Q: The target is a pyruvate kinase C-terminal domain-containing protein from Bacteroidota.

Target sequence: MGKYPVRVIESMQKIIAEVEKQEVIYHREHPPVLKTQTFISDSICYNACIMAEQAGVSAIISMTNSGYTAFKLSSHRPKANIFIFTDNRSLLTSLNLLWGVRGFYYNKYESTDQTIADLSERLKNEGLVKEDDLVINIASMPMKERGRTNMLKLSQIS

Starting minibinder: HIDPYRFLIAFLMIVNTHVKNGNIDEVKDELNEMRKEFGFSEENFEELLKAIKLISKEEAKELVKYYKAKGYKPVEVLKKIIEILKKKQ

Modelled complex:
Amino acid sequence: MGKYPVRVIESMQKIIAEVEKQEVIYHREHPPVLKTQTFISDSICYNACIMAEQAGVSAIISMTNSGYTAFKLSSHRPKANIFIFTDNRSLLTSLNLLWGVRGFYYNKYESTDQTIADLSERLKNEGLVKEDDLVINIASMPMKERGRTNMLKLSQIS
Amino acid sequence: HIDPYRFLIAFLMIVNTHVKNGNIDEVKDELNEMRKEFGFSEENFEELLKAIKLISKEEAKELVKYYKAKGYKPVEVLKKIIEILKKKQ
Repeated sequence: MGKYPVRVIESMQKIIAEVEKQEVIYHREHPPVLKTQTFISDSICYNACIMAEQAGVSAIISMTNSGYTAFKLSSHRPKANIFIFTDNRSLLTSLNLLWGVRGFYYNKYESTDQTIADLSERLKNEGLVKEDDLVINIASMPMKERGRTNMLKLSQIS
Repeated sequence: HIDPYRFLIAFLMIVNTHVKNGNIDEVKDELNEMRKEFGFSEENFEELLKAIKLISKEEAKELVKYYKAKGYKPVEVLKKIIEILKKKQ
């Protein structure tokens, strides 16, 4: 039937364009070729910020060598404090410019569990977290290999 | 309360740190993802790497503050800083 007026045809054309736009998204059946080496750490940082808001954590705690983890966490602007530990002293000034970030020097590289315990004790002794606070640690496992962030741990300060 | 210029200053200082430490190759993927937050092209980033080593972190901060006061948006500030720093080479 040829009784579609011009306005109806234009509406169909808009619908077709929107479907084609969505079809391109859905027909990306292959992973992006340009998927970055940082995808796993980006996903951990993003979800750490969501979890921190949902659980009402006082702090997100991490280490960084590049400054990247601090940058990504800060870019989400979580309410929680962001405590970043690094063995790169020259990085500390730049870390402290990031929203919500406070940087600390730390140069011991032990097991992931021992490092998490050390960082939590350090922050507790400085009065920056307290007993019964919920915190999130994000880390690379194993930490000694200085790999990218791949782990998230929600815990309570003891 | 959100200040994109603080993020720009932090980015420049982070780049400055790694250029002066000579470890850009180790953090290249991370820096590349950070530059994208500002809409900075890969070509302009390579120019930044050459130029940023010529100044201190405080000088980078003051350049951003200067161009911010002139009304430039963050990506424009980056371009201006690269232009100025290329002349110091």

A: All structures and binding outcomes here are computed, with no laboratory measurement behind them.

Q: The first round is Met13→Leu/Leu54→Tyr/Pro74→Val. Met13, on the binder's first helix, lies against target Ser94 and Leu97, while the other two make no lasting target contact. Briefly, what happens to predicted binding?

A: It suffers badly, so the starting design remains the running best. No reliable bound arrangement emerges. Leucine may fit differently from flexible methionine, or the other substitutions may disturb the binder's fold, but their effects cannot be separated.

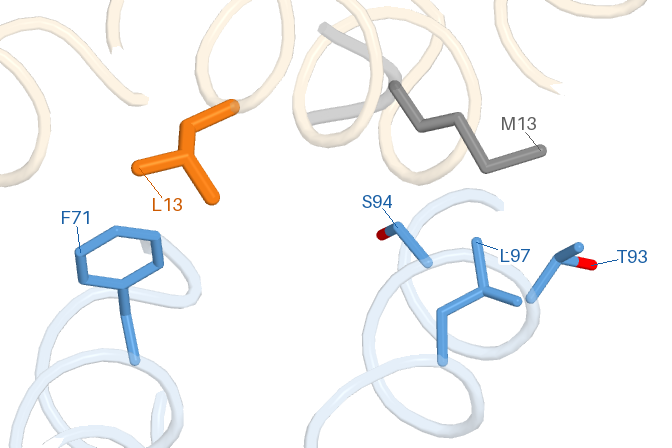
Met13→Leu, overlaid on the earlier pose near target Thr93, Ser94 and Leu97, with the old side chain gray, the new one orange and target residues blue. The close-ups each come from a single predicted structure, whose polar contacts are dashed; the discussion ignores those that don't recur across predictions.

Q: Take Ile2→Pro/Glu37→Phe/Lys70→Gln. Binder Ile2, in a loop, touches target Arg77. Glu37, on the second helix, meets target Phe71 and forms a salt bridge with Lys72, and Lys70 has no regular partner. Is this variant predicted to bind more strongly than the running best?

A: Yes, more strongly, and all three substitutions carry forward. Pro2 touches target Arg77 and Trp99, Phe37 rests against Ile25, Phe71 and Ser75, and Gln70 stays out of contact. Burying an aromatic ring may be worth more than an exposed salt bridge, though the credit belongs to the set.

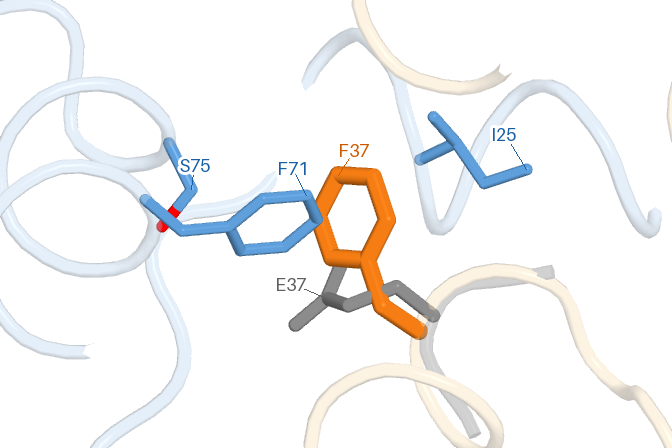
Glu37→Phe beside target Ile25, Phe71 and Ser75, with the old binder overlaid on the new pose.

Q: Val27, on the binder's second helix, sits against target Ser66. I'm curious whether Val27→Met leaves the target more firmly bound in the model.

A: No, less firmly, so valine stays. Met27 still meets Ser66, but the binder shifts and its Phe37 loses target Ile25. The longer side chain probably needs more room than this spot offers.

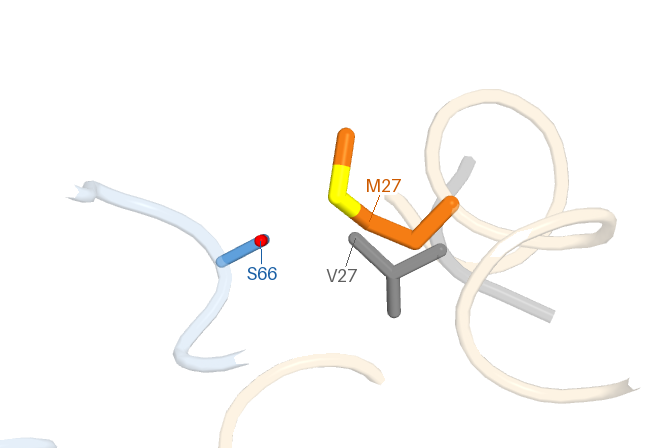
Val27→Met next to target Ser66.

Q: Consider Pro2→Ala/Glu30→Gln/Met34→Ala. Binder Pro2 touches target Arg77 and Trp99. On the second helix, Glu30 contacts target Thr38 and Tyr68 and pairs with Arg148, while Met34 covers Tyr68 and Phe71. Keep, cut or indifferent?

A: Cut; predicted binding worsens sharply. Both alanines retain their neighbors. Gln30 hydrogen-bonds to target Ser66 and still touches Tyr68 and Arg148, but the salt bridge is gone. The pose moves, taking binder Phe37 off target Ile25, while binder Phe7 reaches Arg77 and binder Lys57 bonds to the Ser90 backbone. Lost charge and lost hydrophobic bulk are both plausible causes.

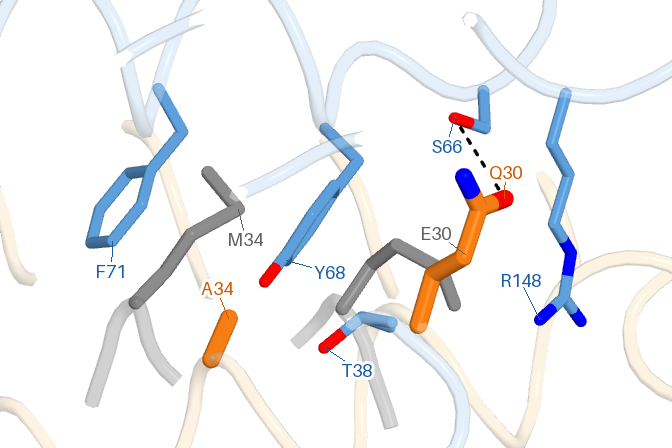
Glu30→Gln/Met34→Ala among target Thr38, Ser66, Tyr68, Phe71 and Arg148.

Q: Pro74, in the binder's fifth helix, has no steady partner on the target. In brief, what does Pro74→Lys do to predicted binding?

A: It impairs it severely and is dropped. Lys74 forms a salt bridge with target Glu20 in a shifted pose. Binder Tyr5 also bonds to Glu20, binder Leu8 and Phe38 meet target Val19, and Phe37 leaves Ile25. New contacts need not mean a better complex. Proline may help shape the binder here, which would also fit the earlier variant containing Val74.

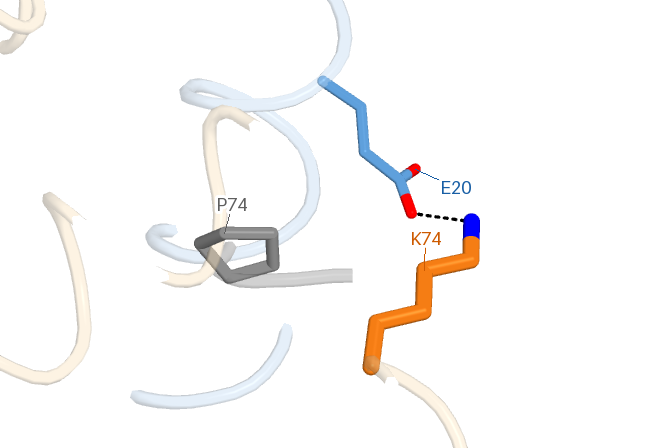
Pro74→Lys near target Glu20, with the old binder overlaid on the new pose.

Q: Ile14, on the binder's first helix, contacts target Leu91. Is the Ile14→Met variant expected to be a stronger binder than the running best?

A: Yes, stronger, and it becomes the running best. Met14 keeps Leu91 and extends to target Gly67 and Ser94. Its long, unbranched side chain likely fills space that isoleucine cannot reach, next to a glycine that leaves room.

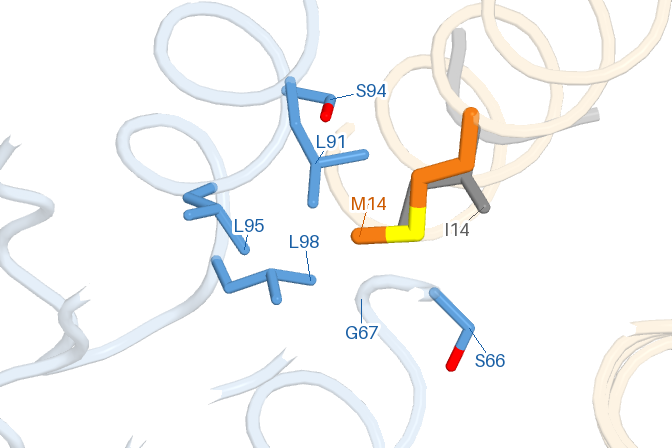
Ile14→Met among target Ser66, Gly67, Leu91, Ser94, Leu95 and Leu98.

Q: Farther along that helix, Asn21 only grazes target Asn88 and Ser90. I'd appreciate your insight: does Asn21→Gln give a firmer predicted hold?

A: Yes, firmer, so Gln21 is carried forward. It hydrogen-bonds to target Asn88, probably because the extra methylene brings its amide within reach. Binder Glu30 also gains a hydrogen bond to target Ser66, and binder Lys57 gains one to the Ser90 backbone.

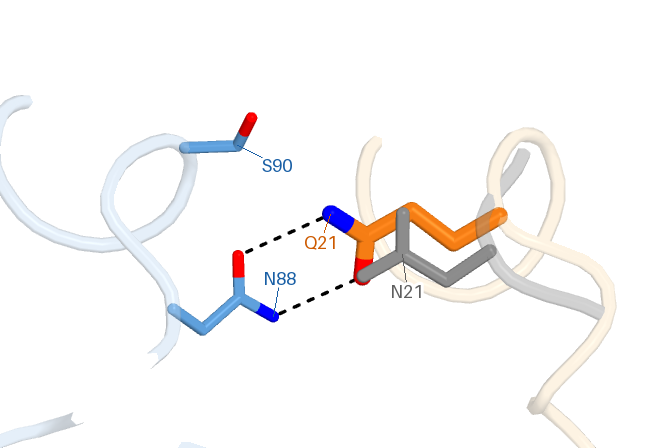
Asn21→Gln beside target Asn88 and Ser90.

Q: Binder Glu30 now bonds to target Ser66, lies against Tyr68 and forms a salt bridge with Arg148. What's your call on Glu30→Lys?

A: Cut; computed binding is far worse, and the model finds no convincing complex. Lysine puts a positive charge where an acid paired with the target's arginine, so attraction presumably turns into repulsion.

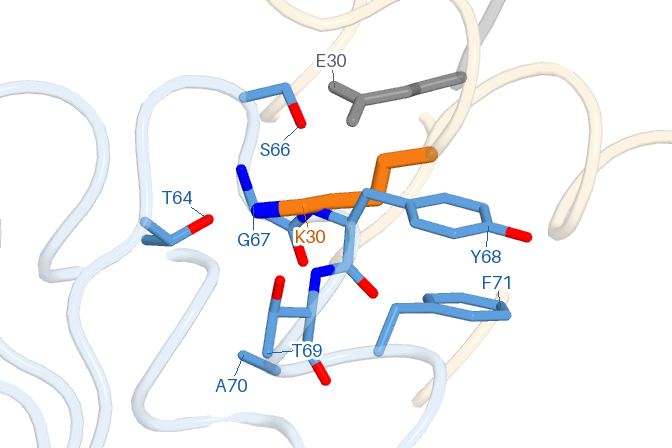
Glu30→Lys, overlaid on the earlier pose near target Ser66, Gly67, Tyr68 and Phe71.

Q: Now Phe7→Tyr/Phe11→Leu/Phe37→Glu. On the binder's first helix, Phe7 nestles among target Phe71, Ser74, Ser75, Leu98 and Trp99, and Phe11 just brushes Phe71. Binder Phe37 rests on Phe71 and Ser75. Briefly, the predicted effect?

A: Binding is impaired, and the running best stands. Tyr7 hydrogen-bonds to target Ser74 and the Trp99 backbone but loses Ser75. Leu11 makes no lasting contact, Glu37 keeps Phe71 and regains the Lys72 salt bridge, and binder Glu30 loses its bond to Ser66. The polar gains may not repay the lost aromatic packing around Phe71, though no substitution can be blamed individually.

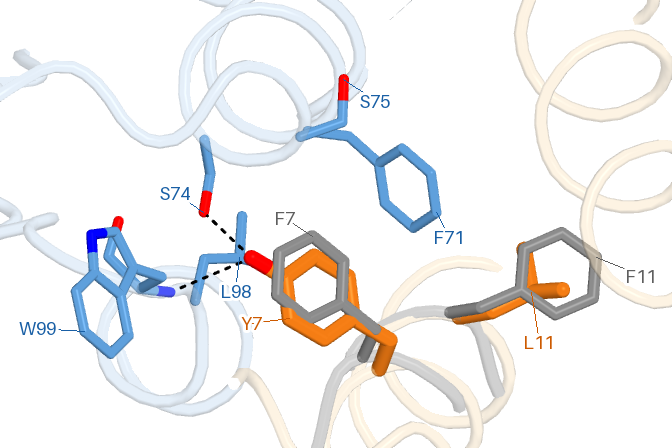
Phe7→Tyr/Phe11→Leu near target Phe71, Ser74, Ser75, Leu98 and Trp99.

Q: Binder Val27 still sits against target Ser66. Is Val27→Thr modelled as stronger than the running best?

A: No, about equivalent, so valine remains. Thr27 makes the same contact. Threonine is close to valine in shape, which, together with the methionine result, suggests that size matters more here than polarity.

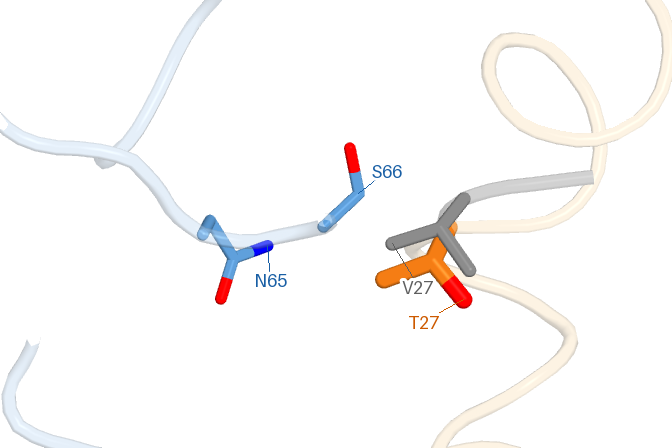
Val27→Thr beside target Asn65 and Ser66.

Q: I'm curious about Phe37→Tyr, where the binder's ring lies on target Phe71 and Ser75. Is the target predicted to be held more firmly?

A: No, about as firmly, and Phe37 is retained. Tyr37 has the same partners. The ring seems to do the work, with the hydroxyl tolerated but adding nothing evident.

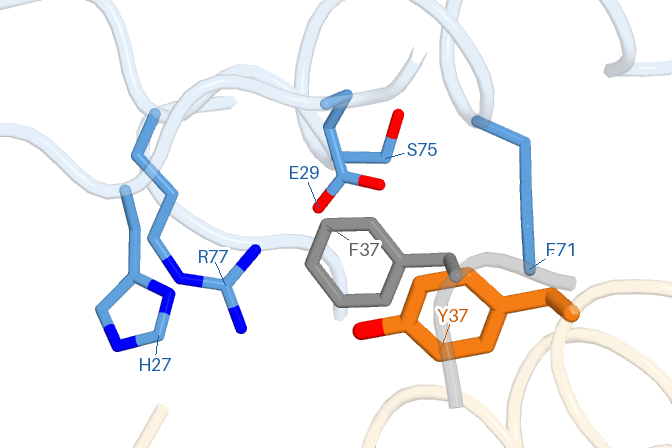
Phe37→Tyr near target His27, Glu29, Phe71, Ser75 and Arg77.

Q: Give me a call on Met13→Gln/His18→Ser/Glu30→Trp. Binder Met13 covers target Thr93, Ser94 and Leu97. His18, on the same helix, bonds to the target's Ser66 backbone and touches Leu91. Glu30 engages Ser66, Tyr68 and Arg148.

A: Cut; predicted binding falls steeply, with no dependable pose. Glutamine makes a hydrophobic contact polar, serine is probably too short to replace histidine, and tryptophan trades the acid for a bulky ring. Any of these could contribute.

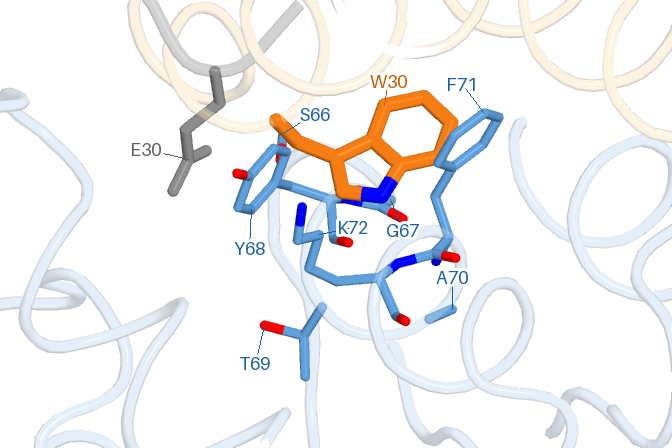
Glu30→Trp, overlaid on the earlier pose near target Ser66, Tyr68, Phe71 and Lys72.

Q: Leu31, on the binder's second helix, makes only glancing contact with target Ser66. In short, Leu31→Asn and predicted binding?

A: It is greatly impaired, so leucine stays. The variant has no trustworthy placement on the target, which so faint a contact doesn't explain. Leucine may support the binder's own core, where a polar residue that suits helices poorly would be costly.

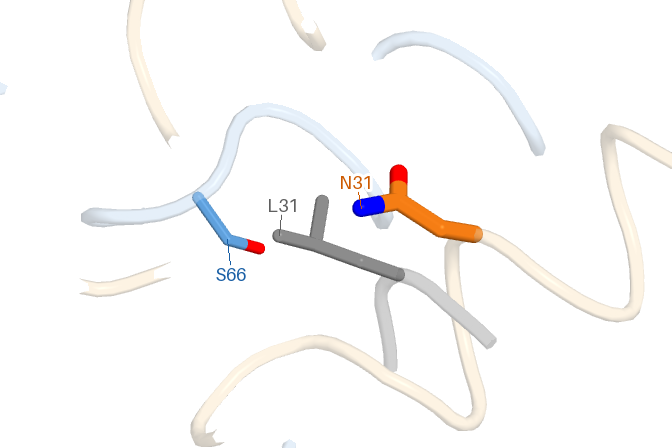
Leu31→Asn near target Ser66.

Q: Take His1→Asn/Met13→Tyr/Glu30→Asp. Binder His1, at the chain's tip, skims target Arg77 and Trp99. Met13 lies over Thr93, Ser94 and Leu97, and Glu30 meets Ser66, Tyr68 and Arg148. Is this a stronger binder in the predictions?

A: No, roughly equivalent, and it isn't adopted. Asn1 and Tyr13 keep the same neighbors, and Asp30 preserves the Ser66 hydrogen bond, the Tyr68 contact and the Arg148 salt bridge. Binder Asp29 loses its own bridge to Arg148, and binder Lys57 its bond to Ser90. Among the replacements at position 30, only the acidic one appears in a variant that holds up, which points to charge.

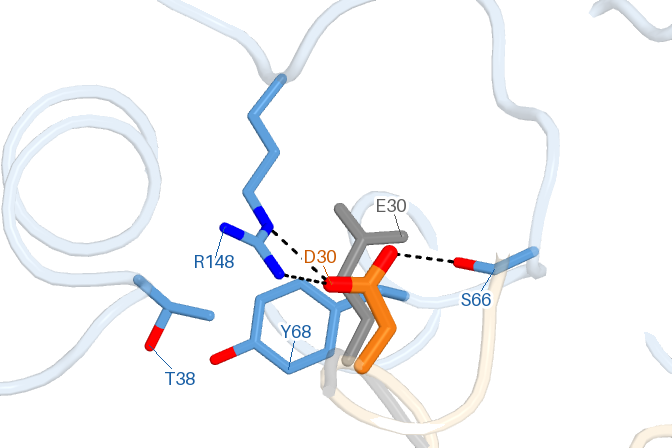
Glu30→Asp among target Thr38, Ser66, Tyr68 and Arg148.

Q: Ile9, on the binder's first helix, leans on target Leu97. I wonder whether Ile9→Thr makes the modelled grip firmer.

A: No, it is about as firm, so isoleucine stays. Thr9 still touches Leu97, although binder Met13 no longer does. This position probably lies at the rim, where a smaller, more polar residue costs little.

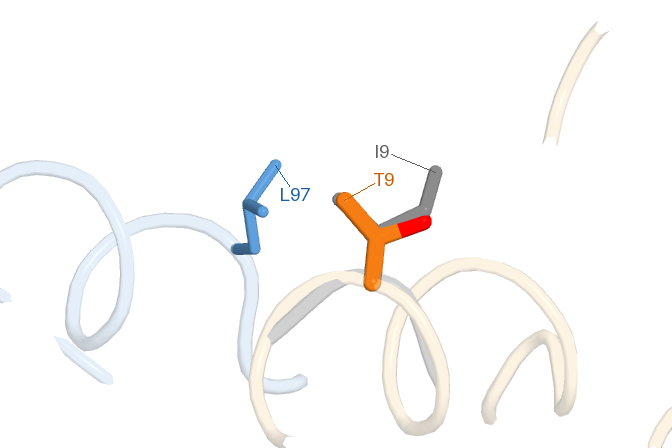
Ile9→Thr beside target Leu97.

Q: Which design is best overall?

A: The one carrying Ile2→Pro/Ile14→Met/Asn21→Gln/Glu37→Phe/Lys70→Gln. It is predicted to bind far better than the start, with a confidently modelled interface.

Its sequence: HPDPYRFLIAFLMMVNTHVKQGNIDEVKDELNEMRKFFGFSEENFEELLKAIKLISKEEAKELVKYYKAQGYKPVEVLKKIIEILKKKQ

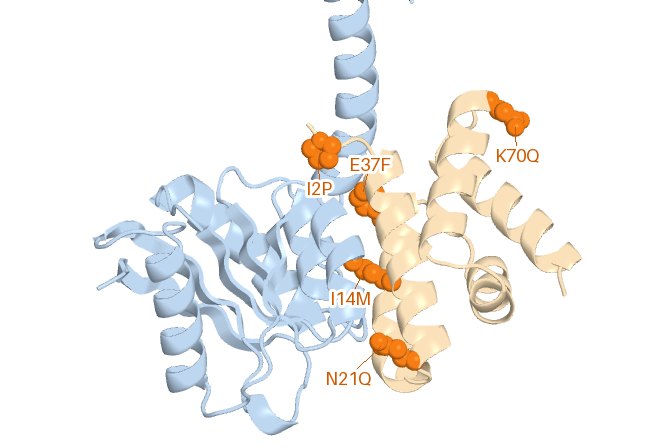
The whole final complex, with the target pale blue, the binder pale orange and the side chains that differ from the start as orange spheres.

Q: What does this target want from a binder?

A: The predictions favor hydrophobic packing from the binder's first two helices, edged with polar contacts. Binder Phe7, Met34, Phe38 and a phenylalanine or tyrosine at 37 gather around target Phe71. Binder Ala10, Met13 and Met14 cover the target helix bearing Leu91, Ser94 and Leu97, with methionine preferred to isoleucine at 14.

Among the polar contacts, they favor an acid at binder position 30 facing target Arg148, and a glutamine at 21 to reach Asn88. Binder His18 and Arg6 bond to the target backbone at Ser66 and Leu97 in the best design, though neither is tested alone. Binder positions 9 and 27 tolerate threonine.

The predictions argue against a positive charge at 30, a long side chain at 27, and replacing Leu31 or Pro74, which seem to matter despite having little or no contact with the target.